A helical minibinder against thioredoxin

The binder covers a patch of thioredoxin where a tryptophan-bearing loop lies beside two other loops and the edges of two helices. The target comes from the Bacteroidota/Chlorobiota group, and the binder has 82 residues. Every structure and outcome here is computed, not measured.

Target: MGKAIEINDSNFDQIIAGDQPVMIDFWADWCGPCKIIAPAVEELAADFEGKAIVGKLDVQNNSQIPHRFGIRNIPTLLIFKNGQVIDKQVGVAPKAILAQKLNAAMEESVK

Starting binder: SAKIARAHVDLILFIKYARELVAAGDHRELRRALRSFLRSARKGGLYREVMGGEESEQNPEISPEQRALQRELRRMVRRYLQ

A model of the two together, with the target as the first chain:
């Protein structure tokens, strides 16, 4: 049973260093739209268990990673492959769109 | 300081959302979001750093940008959370 993992300033680098794509949902409790996409993010974590890492980062408790990647709006989802950002979603999007981005990242073989 | 830097990032993100709510006239959501933001700031020990005040106007660690965001937050709290 997969659930989105908690990503923070201290474990971020380790998580994106692996072989699998990583999708990170940047969120905060005060953010109404963040709550709208939260169920889809949890479903994606379950759907992609073993294939991709799906995580969430609370910007109110973690400021370093949002600053590093220039996060100016939430929700924002970043997709990493081989330690680099390869795709980005700003704002609310349907689960299907987010899944398409993850599937594309799984097929990306860029060096 | 670390608290000042964390508060600055929090303010940038929150005030952008809050401005959109003001522009949309969505005052119900604005009041909810303000209460949630301040509650989280209190729990995290950042309330003074996000609200600012007379002491922050004299603190050289706090940038003019952060001071402006603090003033805007205080204005919203006064206007919408009475």
């Amino acid at each position: 049973m997969g659930k989105a993992i908690e990503i923070n300033d201290s474990n971020f680098d380790q998580i994106i260093a692996g072989d699998q794509p990583v999708m990170i949902d940047f969120w905060a409790d005060w953010c109404g739209p963040c709550k709208i996409i939260a169920p889809a993010v949890e479903e994606l974590a379950a759907d992609f268990e073993g294939k991709a890492i799906v995580g969430k980062l609370d910007v109110q408790n973690n400021s370093q990673i949002p600053h590093r990647f220039g996060i100016r709006n939430i929700p924002t989802l970043l997709i990493f492959k081989n330690g680099q950002v390869i795709d980005k979603q700003v704002g609310v999007a349907p689960k299907a769109i987010l899944a398409q981005k993850l599937n594309a990242a799984m097929e990306e073989s860029v060096k | 300081s670390a608290k000042i830097a964390r508060a600055h990032v929090d303010l940038i993100l929150f005030i952008k959302y809050a401005r959109e709510l003001v522009a949309a006239g969505d005052h119900r959501e604005l009041r909810r979001a303000l209460r949630s933001f301040l509650r989280s700031a209190r729990k995290g020990g950042l309330y003074r750093e996000v609200m600012g005040g007379e002491e922050s106007e004299q603190n050289p660690e706090i940038s003019p940008e952060q001071r402006a965001l603090q003033r805007e937050l205080r204005r919203m709290v006064r206007r919408y959370l009475q």

At the start, the binder's first helix runs from target Ser63 across to Trp30 and Pro33, while its second meets target Trp30 and Gln60. Each design makes its swaps in the parent, meaning the best binder so far.

Grafting Lys16Tyr onto the starting binder loosens its predicted grip. The lysine, on helix 1, rests against target Asn73, whereas the tyrosine leans on Arg72. An aromatic ring may be a poorer match for this polar loop.

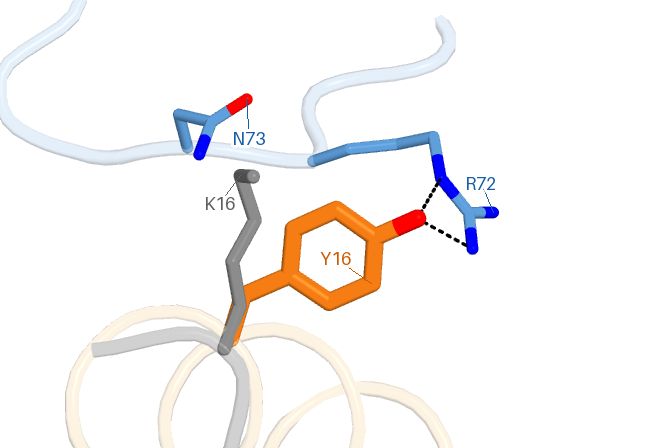
Lys16Tyr, with the old side chain gray, the new one orange, and target Arg72 and Asn73 blue. These views use one predicted model apiece and draw its polar contacts as dashes; the text goes by what most predictions agree on, which may be fewer bonds.

Introduced together on helix 2, Ala41Thr + Gly44Leu improve predicted binding, and both are carried forward. Position 41 gives up a glancing touch on target Gln60, while Leu44 packs against that glutamine, which the glycine never steadily reached. The added packing is a plausible cause, but the two swaps share the credit.

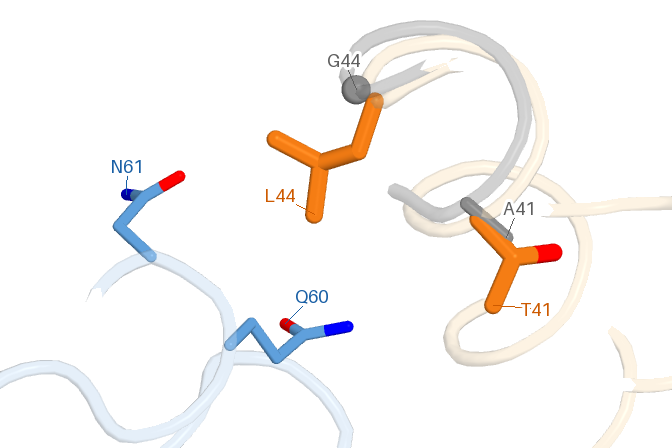
Ala41Thr + Gly44Leu beside target Gln60 and Asn61.

The design bearing Tyr17Trp is predicted to stick far worse than the parent. Tyr17 lies against target Trp30 and Pro33 and hydrogen-bonds to the Gly32 backbone. With tryptophan, the binder cannot be placed reliably, perhaps because the ring is larger and lacks the hydroxyl.

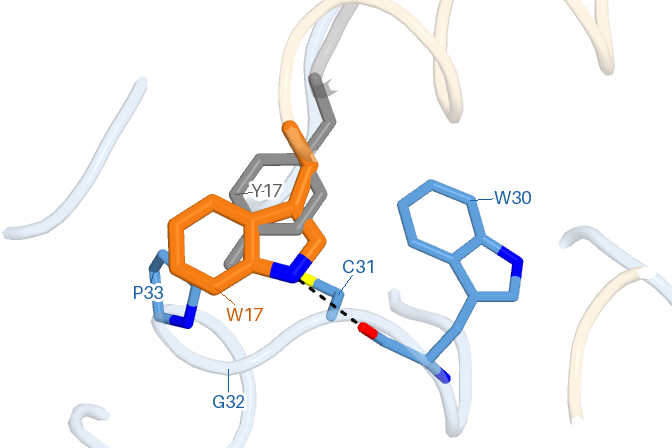
Tyr17Trp with target Trp30, Cys31, Gly32 and Pro33.

With Glu29Thr, modelled engagement falls sharply. The glutamate only grazes target Trp30 and Gly32, and threonine makes no lasting contact. The cost may be indirect, since binder Arg32 loses its hydrogen bond to the target Trp30 backbone.

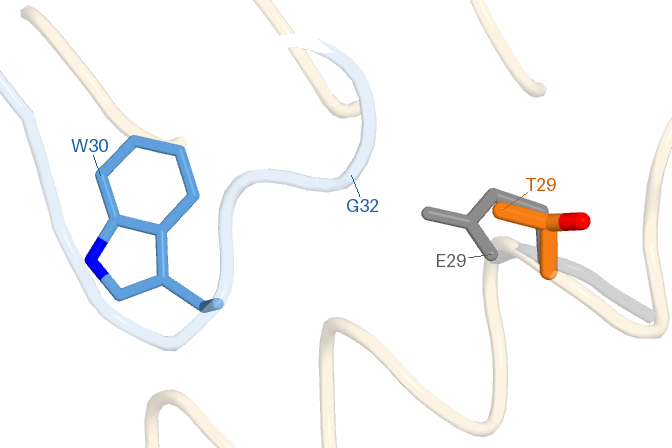
Glu29Thr near target Trp30 and Gly32.

Should Arg32Pro be made, recognition is expected to deteriorate badly. Proline removes a positive charge near target Lys35, but also the hydrogen bond to the Trp30 backbone, and it may distort helix 2. New contacts from binder Asp10 and Phe37 to target Gln60 do not compensate.

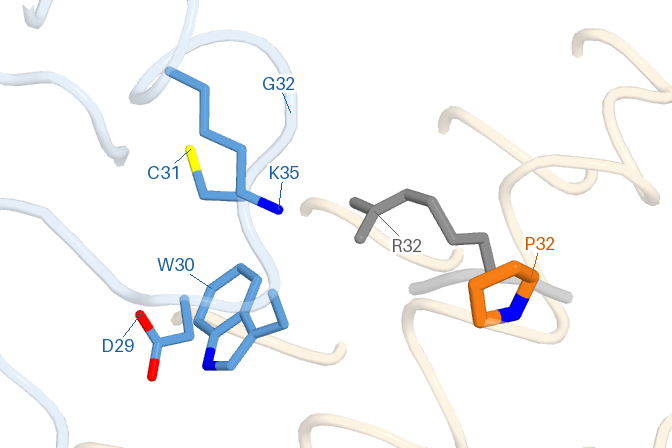
Arg32Pro with target Asp29 through Gly32 and Lys35.

Putting Leu44Asp into the parent greatly loosens its predicted grip. Leucine's packing on target Gln60 gives way to a model with no trustworthy placement. A short, charged side chain probably cannot supply the same nonpolar cover.

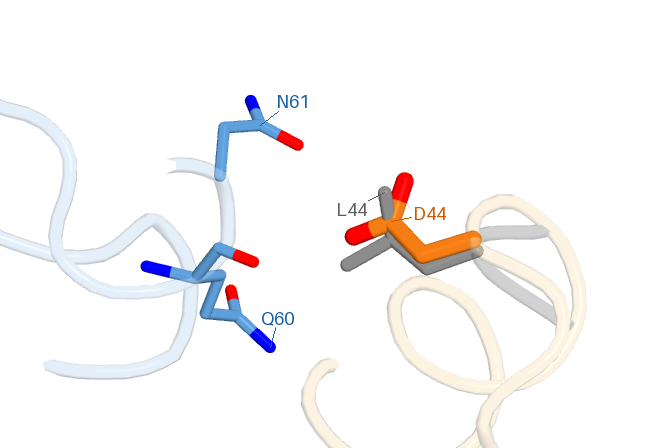
Leu44Asp beside target Gln60 and Asn61.

In this binder, Ser40Tyr severely impairs predicted binding. The serine hydrogen-bonds to target Gln60, while the tyrosine design finds no convincing docked arrangement. Both carry a hydroxyl, so the ring's bulk and reach are the likely trouble.

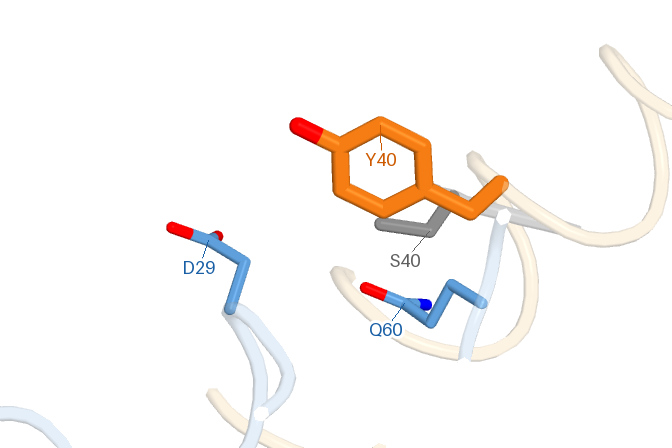
Ser40Tyr with target Asp29 and Gln60.

The design with Ser36Met is modelled to stick much worse than the parent. Methionine keeps the serine's contact with target Trp30 and adds Asp29, while binder Leu13 gains target Ile74. These contacts do not explain the drop.

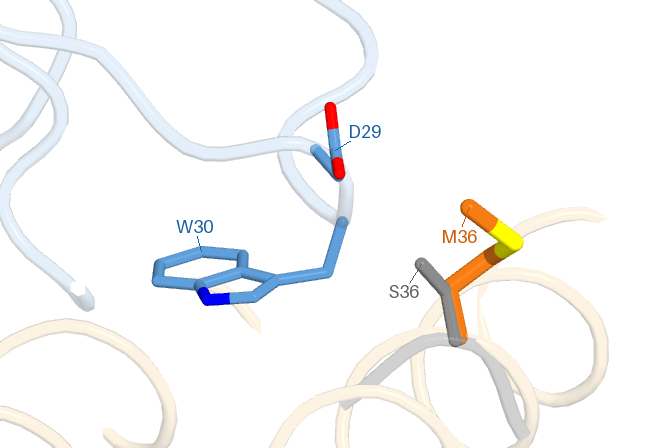
Ser36Met beside target Asp29 and Trp30.

With Leu13Lys + Leu44His, predicted engagement is greatly reduced. Leu13 sits among target Trp30, Val59, Ile71, Arg72 and Asn73, and lysine loses Val59 and Asn73. His44 leaves target Gln60 to pack and hydrogen-bond with Asn61. Binder Lys16 and Ser36 gain hydrogen bonds, but Val9 slips off target Ser63. A charge in that largely nonpolar site at 13 could be costly, though either swap may be responsible.

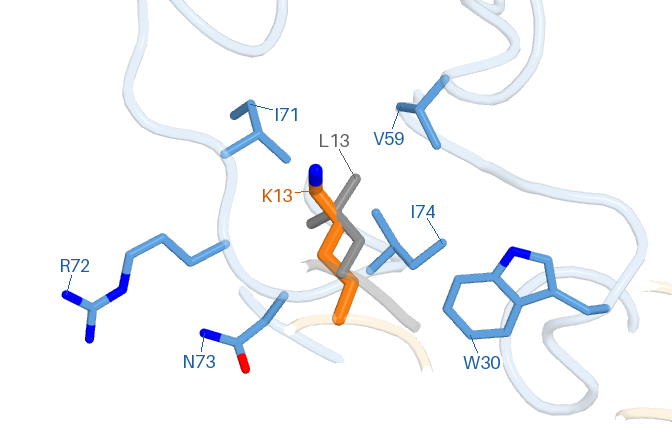
Leu13Lys among target Trp30, Val59 and Ile71 through Ile74.

Should Leu44Pro be made, predicted recognition deteriorates steeply. Position 44 lets go of target Gln60, although binder Ile12, Leu13 and Ser40 pick up contacts. Proline may unsettle the helix, and the aspartate result also suggests that leucine's packing matters.

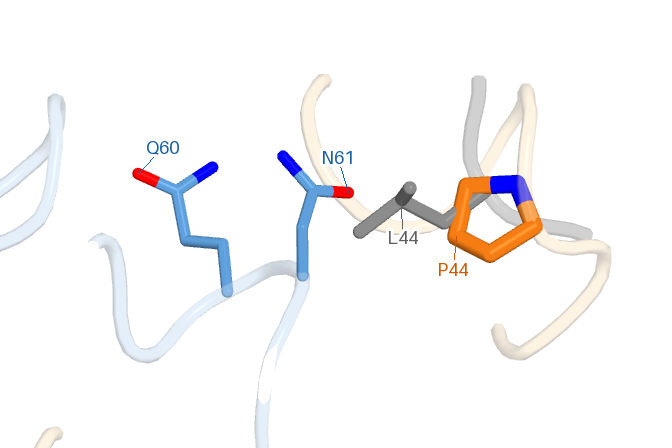
Leu44Pro near target Gln60 and Asn61.

Grafting Asp10Glu onto the parent loosens its computed grip a great deal. The aspartate, on helix 1, only brushes target Val59 and Gln60, whereas glutamate lies against Gln60 and hydrogen-bonds to Trp30. The contacts look richer, so the penalty may come from pushing a carboxylate further out of water.

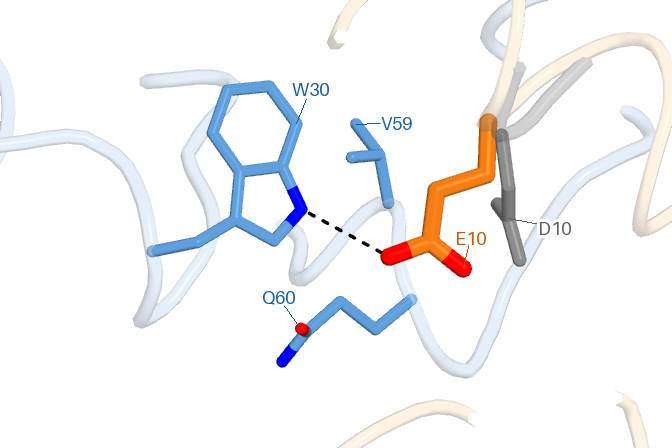
Asp10Glu with target Trp30, Val59 and Gln60.

Introducing Arg6Lys has little effect on predicted binding, and the parent stays. Both side chains hydrogen-bond to the target Gln60 backbone and touch Ser63, which may explain the tolerance. Other packing shifts from target Asn61 to Gln60, and binder Val9 loses target Ser63.

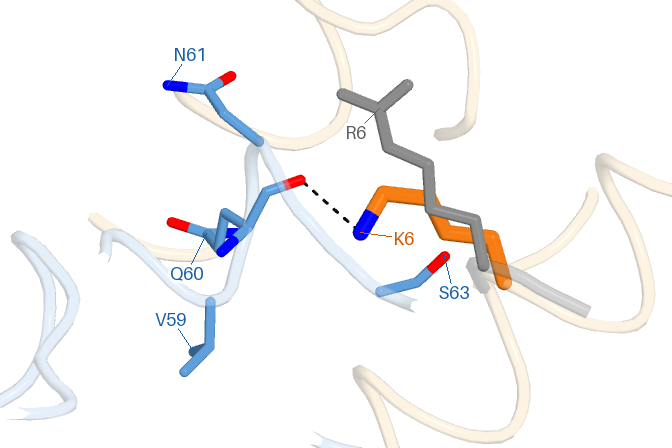
Arg6Lys with target Val59, Gln60, Asn61 and Ser63.

The design bearing Asp10Leu is predicted to stick better and becomes the parent. Leucine settles against target Val59 and Gln60, which aspartate hardly reached. Binder Ile12 also gains target Arg72, and binder Tyr17 gains target Cys31. Taken with the glutamate result, this suggests that the site prefers hydrocarbon to an acid.

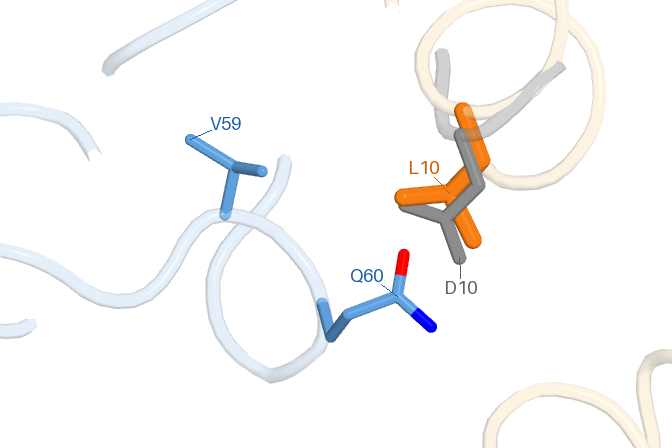
Asp10Leu beside target Val59 and Gln60.

With Phe14Trp, modelled engagement is comparable to the parent's, and the swap is not kept. Either ring lies against target Trp30, but with the larger one, binder Leu13 loses its own contact there. The extra bulk may simply trade one contact for another.

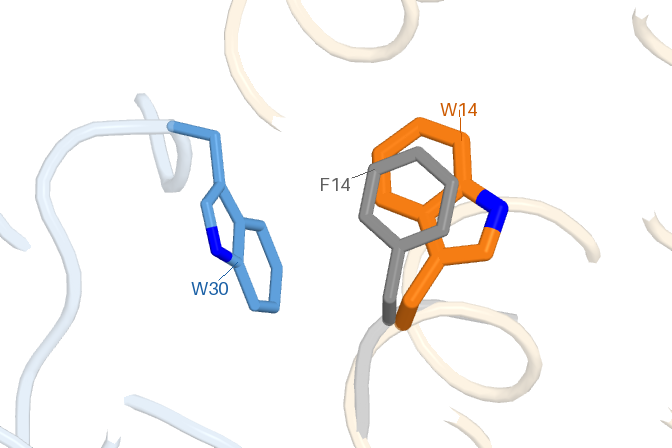
Phe14Trp beside target Trp30.

Should Lys16Asn be made, recognition is expected to improve, and this swap is carried forward. In place of lysine's packing on target Asn73, asparagine hydrogen-bonds to the Arg72 backbone. Binder Arg6 also regains its bond to the target Gln60 backbone. A short amide seems to suit this loop better than lysine or tyrosine.

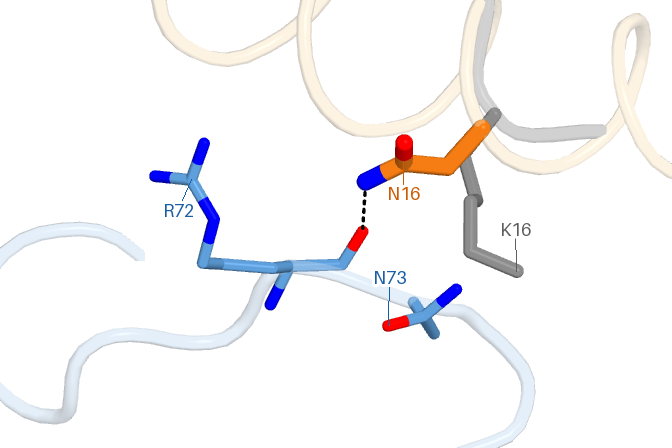
Lys16Asn with target Arg72 and Asn73.

Adding Glu65Pro leaves the predicted grip about the same, so the parent stands. Proline removes a salt bridge from helix 5 to target Arg72, and target Gln60 loses its hydrogen bond from binder Arg6 and packing from Leu10. The salt bridge apparently contributes little, as is common for ion pairs open to water.

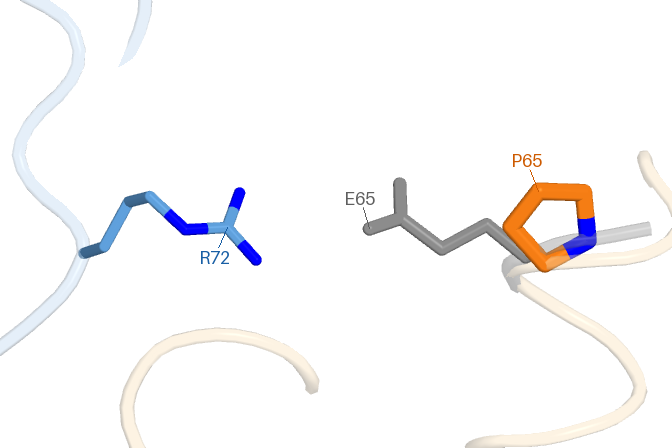
Glu65Pro near target Arg72.

Introduced together, Glu20Leu + Ala33Phe strongly impair predicted binding. Position 20 loses a faint touch on target Asn73. Phe33 presses on target Trp30, which alanine only skimmed, and binder Arg32 loses its bond to that residue's backbone. Crowding at the tryptophan is possible, but neither swap is tested alone.

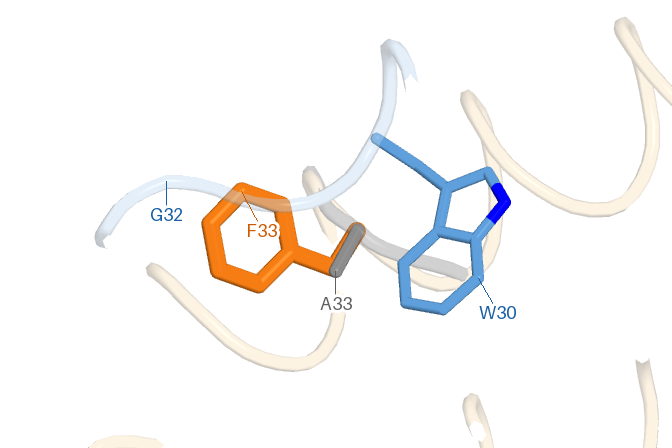
Ala33Phe with target Trp30 and Gly32.

The design bearing Leu13Ile + Ser36Lys is predicted to stick about as well as the parent and is not kept. Isoleucine retains target Val59, Ile71 and Arg72, trading Trp30 and Asn73 for Ile74. Lys36 keeps the serine's contact with target Trp30 and reaches Asp29, but approaches the like charge of Lys35. Binder Arg6 and Arg32 lose their bonds to the target backbone. Gains and losses may cancel.

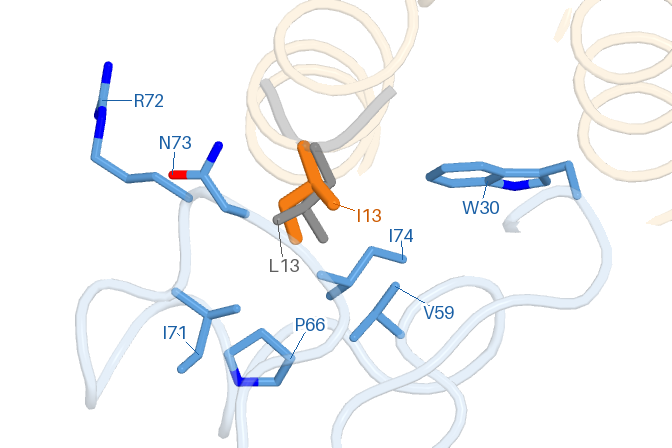
Leu13Ile among target Trp30, Val59, Pro66 and Ile71 through Ile74.

The best design overall carries Asp10Leu + Lys16Asn + Ala41Thr + Gly44Leu. It is predicted to bind far better than the start, with a confidently modelled interface.

Final binder: SAKIARAHVLLILFINYARELVAAGDHRELRRALRSFLRSTRKLGLYREVMGGEESEQNPEISPEQRALQRELRRMVRRYLQ

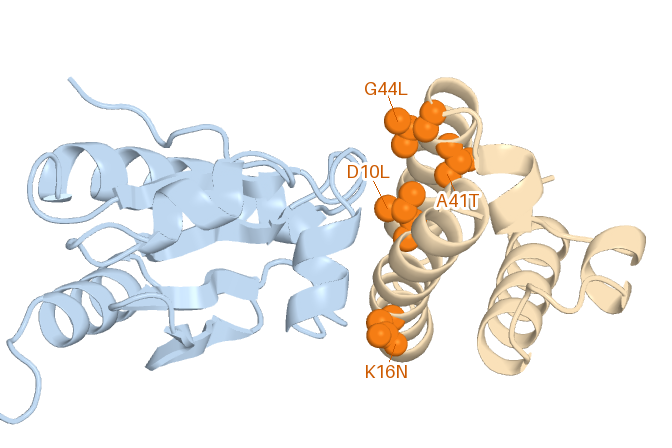
The final complex, with the target pale blue, the binder pale orange, and side chains that differ from the start as orange spheres.

The predictions favor a nonpolar center on the binder's first helix: leucine at 10 against target Val59 and Gln60, an aliphatic side chain at 13 reaching target Val59 and Ile71, and an aromatic ring at 14 on target Trp30. On helix 2 they favor leucine at 44 over target Gln60, seen here only alongside Thr41. Around this packing they favor hydrogen bonds, from binder Asn16, Tyr17 and Arg32 to the backbone of target Arg72, Gly32 and Trp30 respectively, and from a small Ser40 to target Gln60. Binder position 6 accepts arginine or lysine, the salt bridge from 65 appears dispensable, and Glu29 is worth keeping despite its slight contact.

On the binder, the predictions disfavor acids at 10 and 44, proline at 32 and 44, tyrosine at 16 and 40, and tryptophan at 17. Methionine at 36 also fares poorly, although lysine there is tolerated alongside Ile13, so size alone is no guide. Lysine at 13 and phenylalanine at 33 deserve caution, but the evidence against each comes only from a paired swap.